# Designing a minibinder for spore protease YyaC

The target is spore protease YyaC from Bacillota: MGVNYLGNQNLDSLGLRVNYLDKDASLTLSNYLSQFLKEETLIVCIGTDKCIGDCLGPLVGTTLKKSNFPYPVIGTLDNPAHAINLESILINIKKKYPNHFVIAIDACLGFEECIGDIQVKLGPVHPGKGVGKSLPNVGNLSIVGVVDSIDNSDLFPIRNTRLSFIMNMAEVIATSLLMACKKQNG

The starting binder is: SEIELIEAYFYYQTLIYYARRNGIIDSEEAKEYYEEARRLFNEDDYDGILKEMEEFKEEYGIS

Predicted structure:
Amino acid sequence: MGVNYLGNQNLDSLGLRVNYLDKDASLTLSNYLSQFLKEETLIVCIGTDKCIGDCLGPLVGTTLKKSNFPYPVIGTLDNPAHAINLESILINIKKKYPNHFVIAIDACLGFEECIGDIQVKLGPVHPGKGVGKSLPNVGNLSIVGVVDSIDNSDLFPIRNTRLSFIMNMAEVIATSLLMACKKQNG
Amino acid sequence: SEIELIEAYFYYQTLIYYARRNGIIDSEEAKEYYEEARRLFNEDDYDGILKEMEEFKEEYGIS
Repeated sequence: MGVNYLGNQNLDSLGLRVNYLDKDASLTLSNYLSQFLKEETLIVCIGTDKCIGDCLGPLVGTTLKKSNFPYPVIGTLDNPAHAINLESILINIKKKYPNHFVIAIDACLGFEECIGDIQVKLGPVHPGKGVGKSLPNVGNLSIVGVVDSIDNSDLFPIRNTRLSFIMNMAEVIATSLLMACKKQNG
Repeated sequence: SEIELIEAYFYYQTLIYYARRNGIIDSEEAKEYYEEARRLFNEDDYDGILKEMEEFKEEYGIS
């Protein structure tokens, strides 16, 4: 069995890619995301504040919670979804949200020219793929922000990622979800 | 494992969604597939989900 049935390779890479600096980034994302916001939608924001590059998800989740986003959100700065608890979170999702369409949000590394890109695709996020960890895949739709480069081999895992950059990218993502939600409600 | 079950369930839900969005199945067919997927998931039937996924892909020519 050489086919990777759990990898989503055969679903084609239909999706959207915008840079957070694009003039209409939030609007473009919002228009695309609105088609996925169903009555039973769950947002799962993956990451922690232990590393600036890894806090994209928790910043989005915290912003959504504080903005009265009407769908359930898992993963905030105060209550993160990260490698140690991710399996427990998935088990809880099975119990509490078995019918929900799950939008998973994570950060990744990419090519330097892709830094700041936000990618939305059908299929799960793959946490730990960039660092070779065996973590479970999460969600039905992925929103992934490219927060740093892997082009130069990270022999020194020192990241010069500025918090303001991550916060600005998180704001674009959160704003796009809030705008998409308003479109569903009228 | 339970994690593998959950991952398979996510993937199958995504296949059903994909098929509906691309007009391969209609909304009523999608509802039936979602209901069966949910039944298998609630029964912890990992092999059942994998079998449904394979049959779904074969029926609709999804690679």

All structures and binding changes here are computed predictions, not measurements.

## I3D

Binder I3, in helix 1, rests against target E87, L90, I91 and P136. What would you expect aspartate here to do to binding?

Probably weaken it greatly, so the starting design remains the reference, the best so far. No reliable binding pose emerges, likely because a short, charged side chain suits neither this mostly nonpolar patch nor the acidic E87.

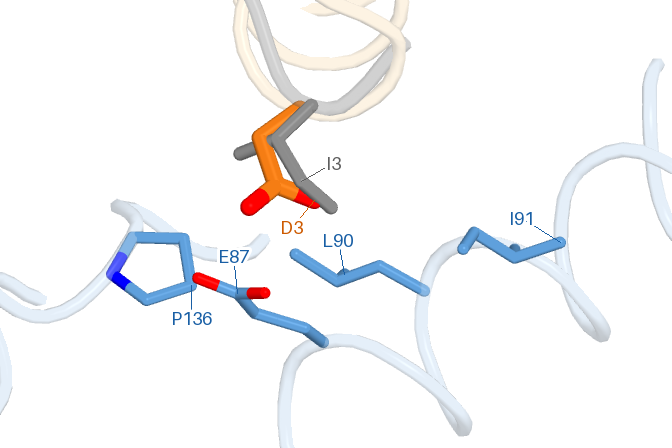
I3D overlaid on the reference pose, with the old side chain gray, the new one orange, and target E87, L90, I91 and P136 blue. Dashes in these pictures mark polar contacts in a single prediction; only those that persist from model to model count as bonds in the text.

## R21M

Binder R21, in helix 1, touches and hydrogen-bonds to target Q35. Is there any binding benefit from methionine?

None, it is a predicted liability. M21 meets target F36 instead, and binder I3 loses target P136. The nonpolar contact apparently does not repay these losses.

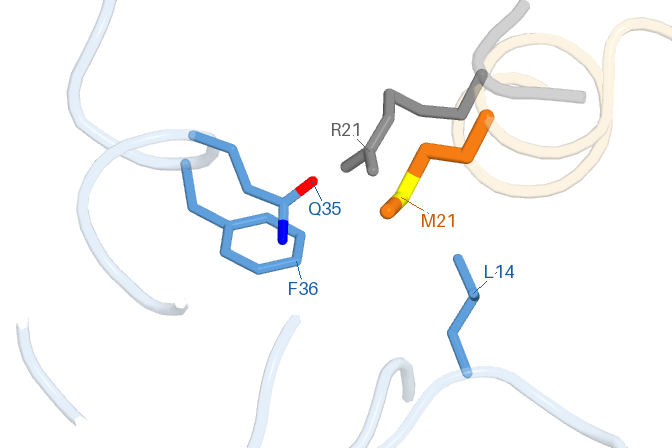
R21M beside target L14, Q35 and F36.

## I3A, R38N and I62L

Binder I3 covers the patch around target L90, R38 in helix 2 hydrogen-bonds to target N99, and loop residue I62 has no lasting contact. Do I3A, R38N and I62L compromise binding?

Yes, severely, by prediction. The variant cannot be placed with confidence. Shortening two contacting side chains may be responsible, but their effects cannot be separated.

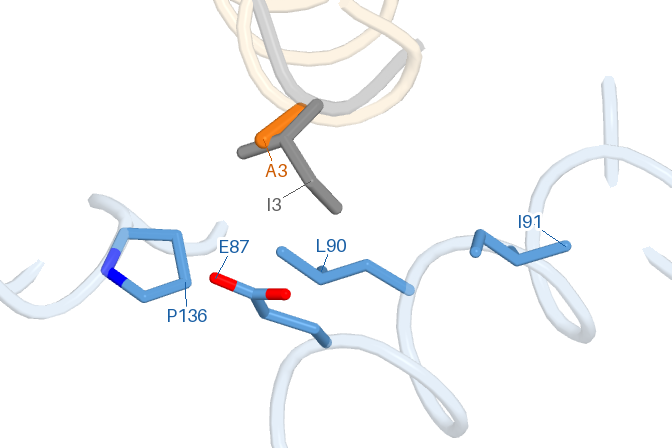
I3A overlaid on the reference pose, with target E87, L90, I91 and P136.

## Y9H, Y34L and L40Y

Binder Y9, in helix 1, hydrogen-bonds to the target's P98 backbone. In helix 2, Y34 grazes target K38 and L40 has no steady partner. Is the Y9H, Y34L and L40Y variant an improvement?

Yes, a predicted improvement, and it becomes the reference. H9 touches and hydrogen-bonds to target K94, while L34 and Y40 make no lasting contact. Binder F10 also reaches K94, and binder Q13 bonds to K94 and the P98 backbone, although binder I3 and Y17 lose contacts. The smaller histidine may let neighbours gather around the lysine, but no mutation is tested alone.

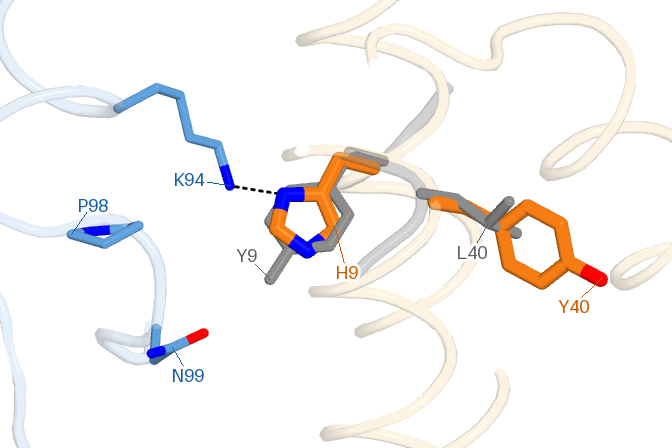
Y9H and L40Y, with target K94, P98 and N99.

## I6K and R21Q

Binder I6, in helix 1, lies against target L90, I91 and K94. Binder R21 now forms a salt bridge with target D12, hydrogen-bonds to Y32 and Q35, and touches F36. How might I6K with R21Q affect complex formation?

It is predicted to be strongly disfavoured, with no dependable pose. A lysine facing nonpolar residues and another lysine is a plausible cause, though glutamine also gives up the salt bridge.

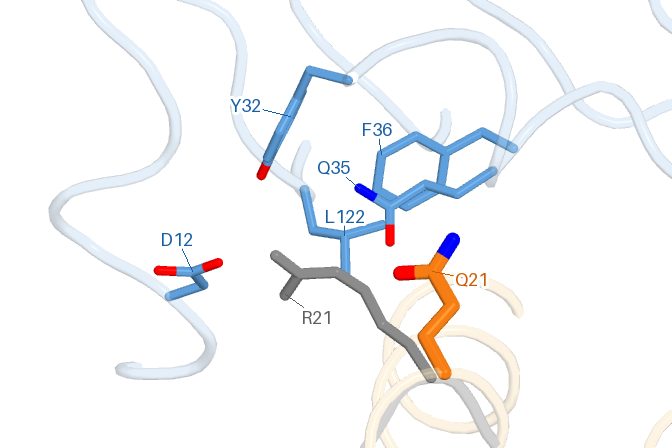
R21Q overlaid on the reference pose, with target D12, Y32, Q35 and F36.

## R38F and K57R

Binder R38 leans on target N99, while K57 in helix 3 has no steady contact. What would you expect of R38F with K57R?

Probably weaker binding. F38 still meets N99, and R57 finds no partner. Target K94 trades binder H9 and F10 for E2 and L5, which suggests that the arrangement around this lysine matters.

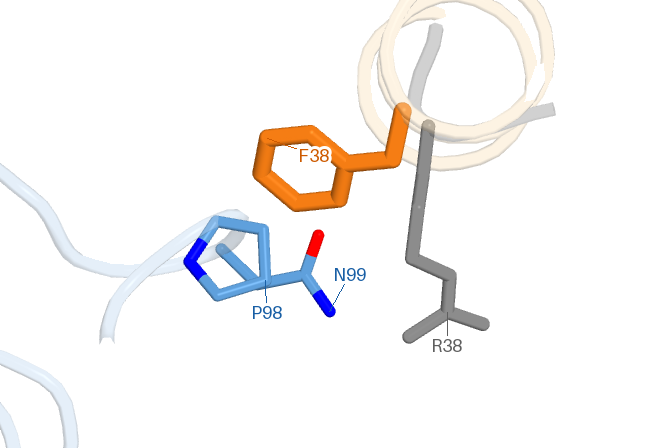
R38F beside target P98 and N99.

## E7P, R21Y and R38Y

Binder E7, in helix 1, touches target P136 and hydrogen-bonds to the N137 backbone. Binder R21 engages the area around target Q35, and binder R38 meets target N99. Is anything gained from E7P, R21Y and R38Y?

No, they are a large predicted liability, leaving no trustworthy pose. Proline cannot make glutamate's hydrogen bond and may distort the helix, while losing both arginines could add to the cost.

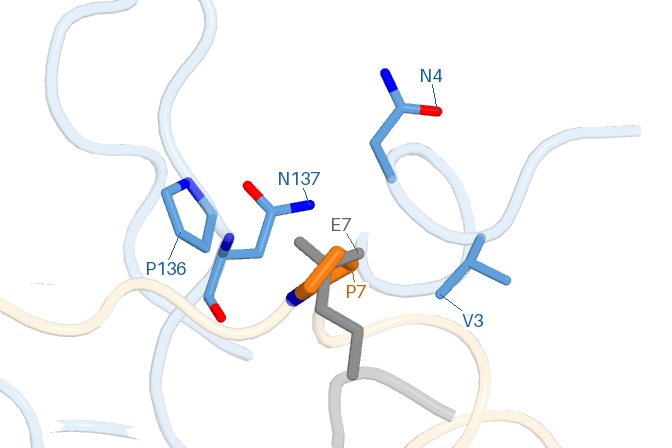
E7P overlaid on the reference pose, with target V3, N4, P136 and N137.

## A8K

Binder A8 sits in helix 1 without a steady target contact. Does lysine here compromise binding relative to the reference?

Yes, predicted binding suffers. K8 finds no partner either, but the binder shifts. Its H9 and F10 leave target K94, which forms a salt bridge with binder D44. That rearrangement may be the cost, though the contacts do not show what triggers it.

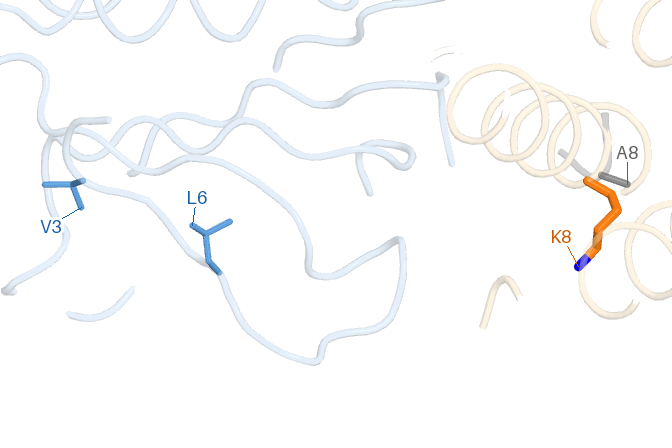
A8K with target V3 and L6.

## E4S, E7M and S63P

Binder E4, in helix 1, has no stable contact, E7 bonds to the target's N137 backbone, and the binder's terminal S63 brushes target N10. Do E4S, E7M and S63P improve on the reference?

No, they are a large predicted step backward. S4 stays free and P63 only skims target N8. M7 lies against target P136 and N137 without the hydrogen bond, the likeliest source of the loss.

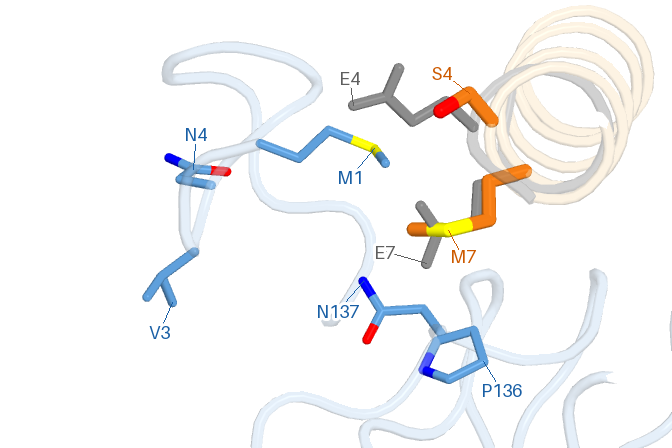
E7M and E4S, with target M1, V3, N4, P136 and N137.

## Y11A

Binder Y11, in helix 1, rests on target L6 and P124. What do you predict alanine does to complex formation?

Complex formation is predicted to be favoured, and this variant becomes the reference. A11 makes no steady contact, and binder L15 loses target L11. The contacts do not explain the gain; perhaps the bulky ring is awkward to accommodate.

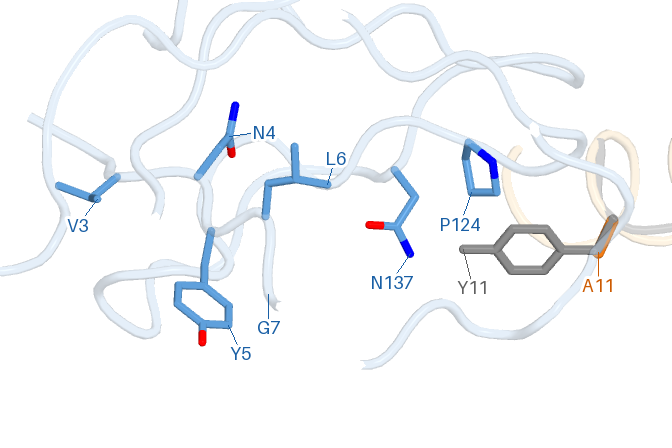
Y11A with target Y5, L6, P124 and N137.

## E7D, H9M and F10V

Binder E7 bonds to target N137, and binder H9 to target K94. Next along the helix, F10 nestles among target L90, K94, V102, V138 and G139. What would you expect E7D, H9M and F10V to do to binding?

Probably weaken it sharply. No convincing pose is found. Valine may underfill the pocket, aspartate may fall short of N137, and methionine cannot replace histidine's hydrogen bond, so any could contribute.

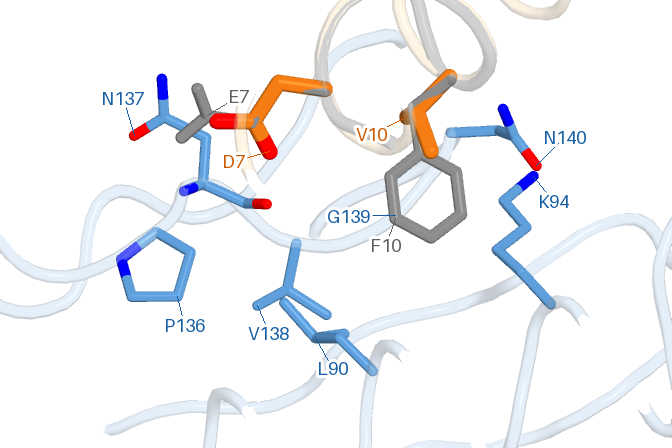
F10V and E7D overlaid on the reference pose, with target L90, K94, N137 and V138.

## I3A, Q13T and R21F

Binder I3 touches target E87 and P136. Binder Q13, in helix 1, bonds to target K94, N140 and the P98 backbone, while binder R21 meets target L14, Q35 and F36. Any benefit from I3A, Q13T and R21F?

No predicted benefit or harm, so the reference stays. A3 keeps only P136 and T13 only N140, while F21 lies against target F36, E39 and F101. Its aromatic packing may offset losses elsewhere.

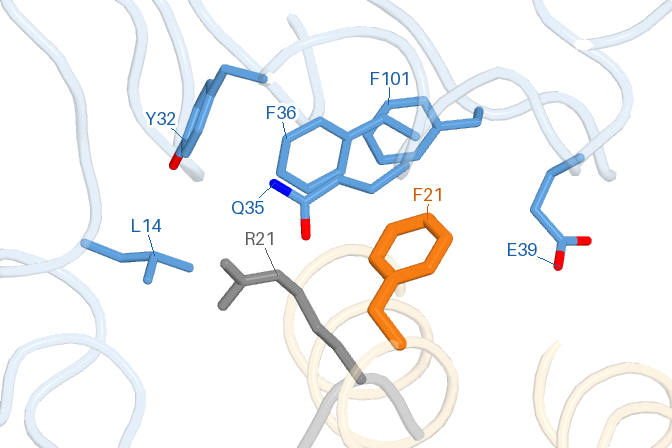
R21F with target Q35, F36, E39 and F101.

## F10Y and R20Y

Binder F10 fills the pocket lined by target L90, V102 and V138, while R20 in helix 1 has no steady partner. Do tyrosines at both positions compromise binding?

Yes, the predicted loss is large. Y20 remains unengaged, and Y10 loses L90 and V138. Binder I6 also leaves L90, and binder Q13 loses its bonds to target K94 and P98. The largely nonpolar pocket probably accommodates the added hydroxyl poorly.

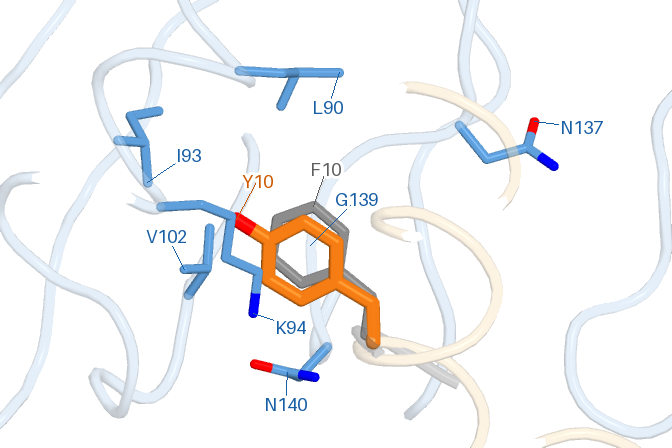
F10Y with target L90, K94, V102 and G139.

## E7A and R38A

Binder E7 holds target P136 and the N137 backbone, and binder R38 touches target N99. Is the double alanine variant an improvement?

No, it is a predicted step backward. A7 has no lasting contact and A38 scarcely reaches N99. Alanine seems too short for either role, though the cost cannot be divided between them.

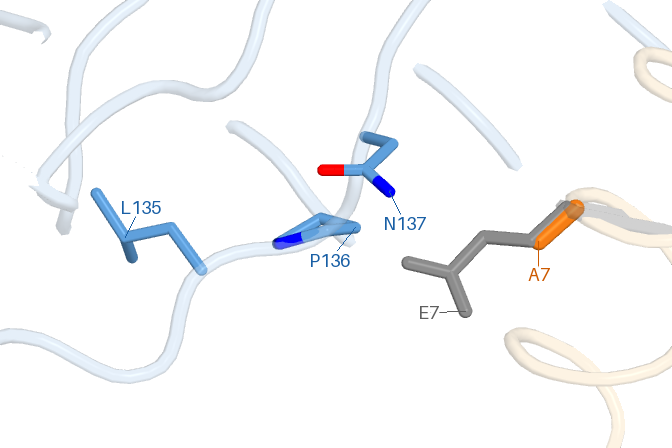
E7A with target L135, P136 and N137.

## E2M and Y17H

In helix 1, binder E2 touches target I91, and binder Y17 touches target F101. How might E2M with Y17H affect complex formation?

It is predicted to be favoured, and both mutations join the reference. M2 and H17 keep the same partners, and binder E7 adds packing against target N137. Methionine plausibly suits the nonpolar I91 better than glutamate does, but either mutation could supply the gain.

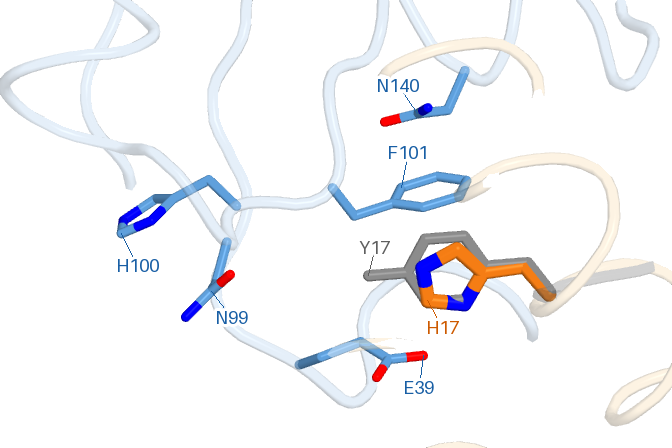
Y17H with target E39, N99, H100, F101 and N140.

## I3A and K31R

Binder I3 rests on target E87 and P136, while K31 in helix 2 has no steady contact. What would you expect I3A with K31R to do to binding?

Probably weaken it. R31 stays unengaged, A3 keeps only P136, and binder I6 loses target I91 and K94. I6 loses the same contacts in the I3A, Q13T and R21F variant, where other changes may compensate, so I3 likely helps seat this end of the helix.

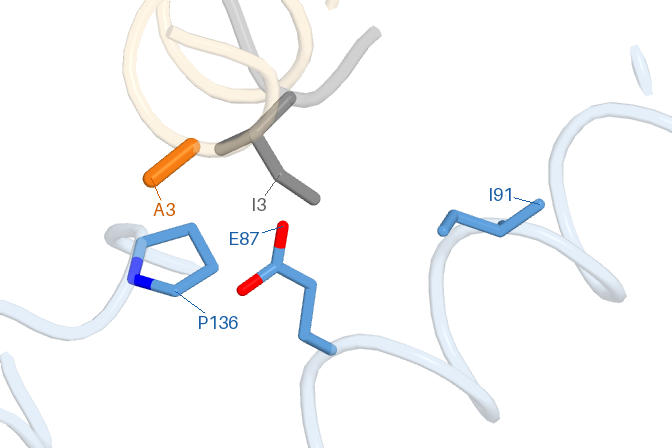
I3A with target E87, I91 and P136.

## What does YyaC want from a binder?

The best design carries E2M, Y9H, Y11A, Y17H, Y34L and L40Y, and is predicted to bind far better than the start, with a confidently modelled interface.

Its sequence is: SMIELIEAHFAYQTLIHYARRNGIIDSEEAKEYLEEARRYFNEDDYDGILKEMEEFKEEYGIS

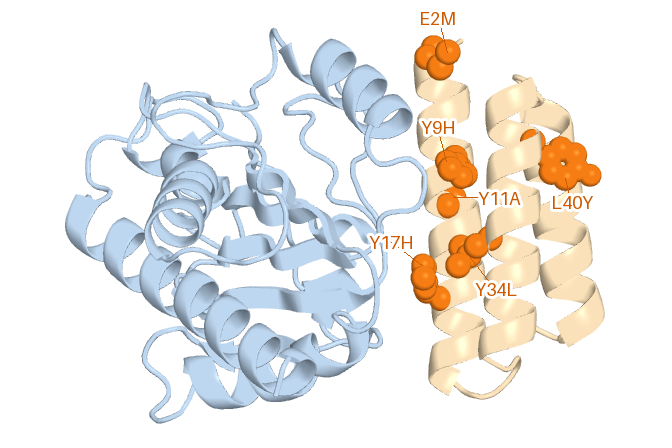
The final complex, with the target pale blue, the binder pale orange, and side chains that differ from the start as orange spheres.

The predictions favour an interface carried by binder helix 1. Nonpolar M2, I3 and I6 cover the target patch around L90, I91 and P136, and phenylalanine at binder position 10 fills the pocket by target V102 and V138.

Around this core, they favour hydrogen-bonding side chains: binder E7 for the target's N137 backbone, binder H9 and Q13 for target K94, and binder Q13 and T14 for target N140. Farther along, the rings of binder H17 and Y18 meet target F101 and L122, and binder R20 pairs with target E39. Arginine at binder position 21 suits target Q35 and F36, though phenylalanine is tolerated in one combination. Alanine is preferred to lysine at position 8 and to tyrosine at position 11.

Single mutations also argue against aspartate at binder position 3 and methionine at 21. Combined variants warn, less directly, against lysine at 6, valine or tyrosine at 10, and replacing binder E7 or R38.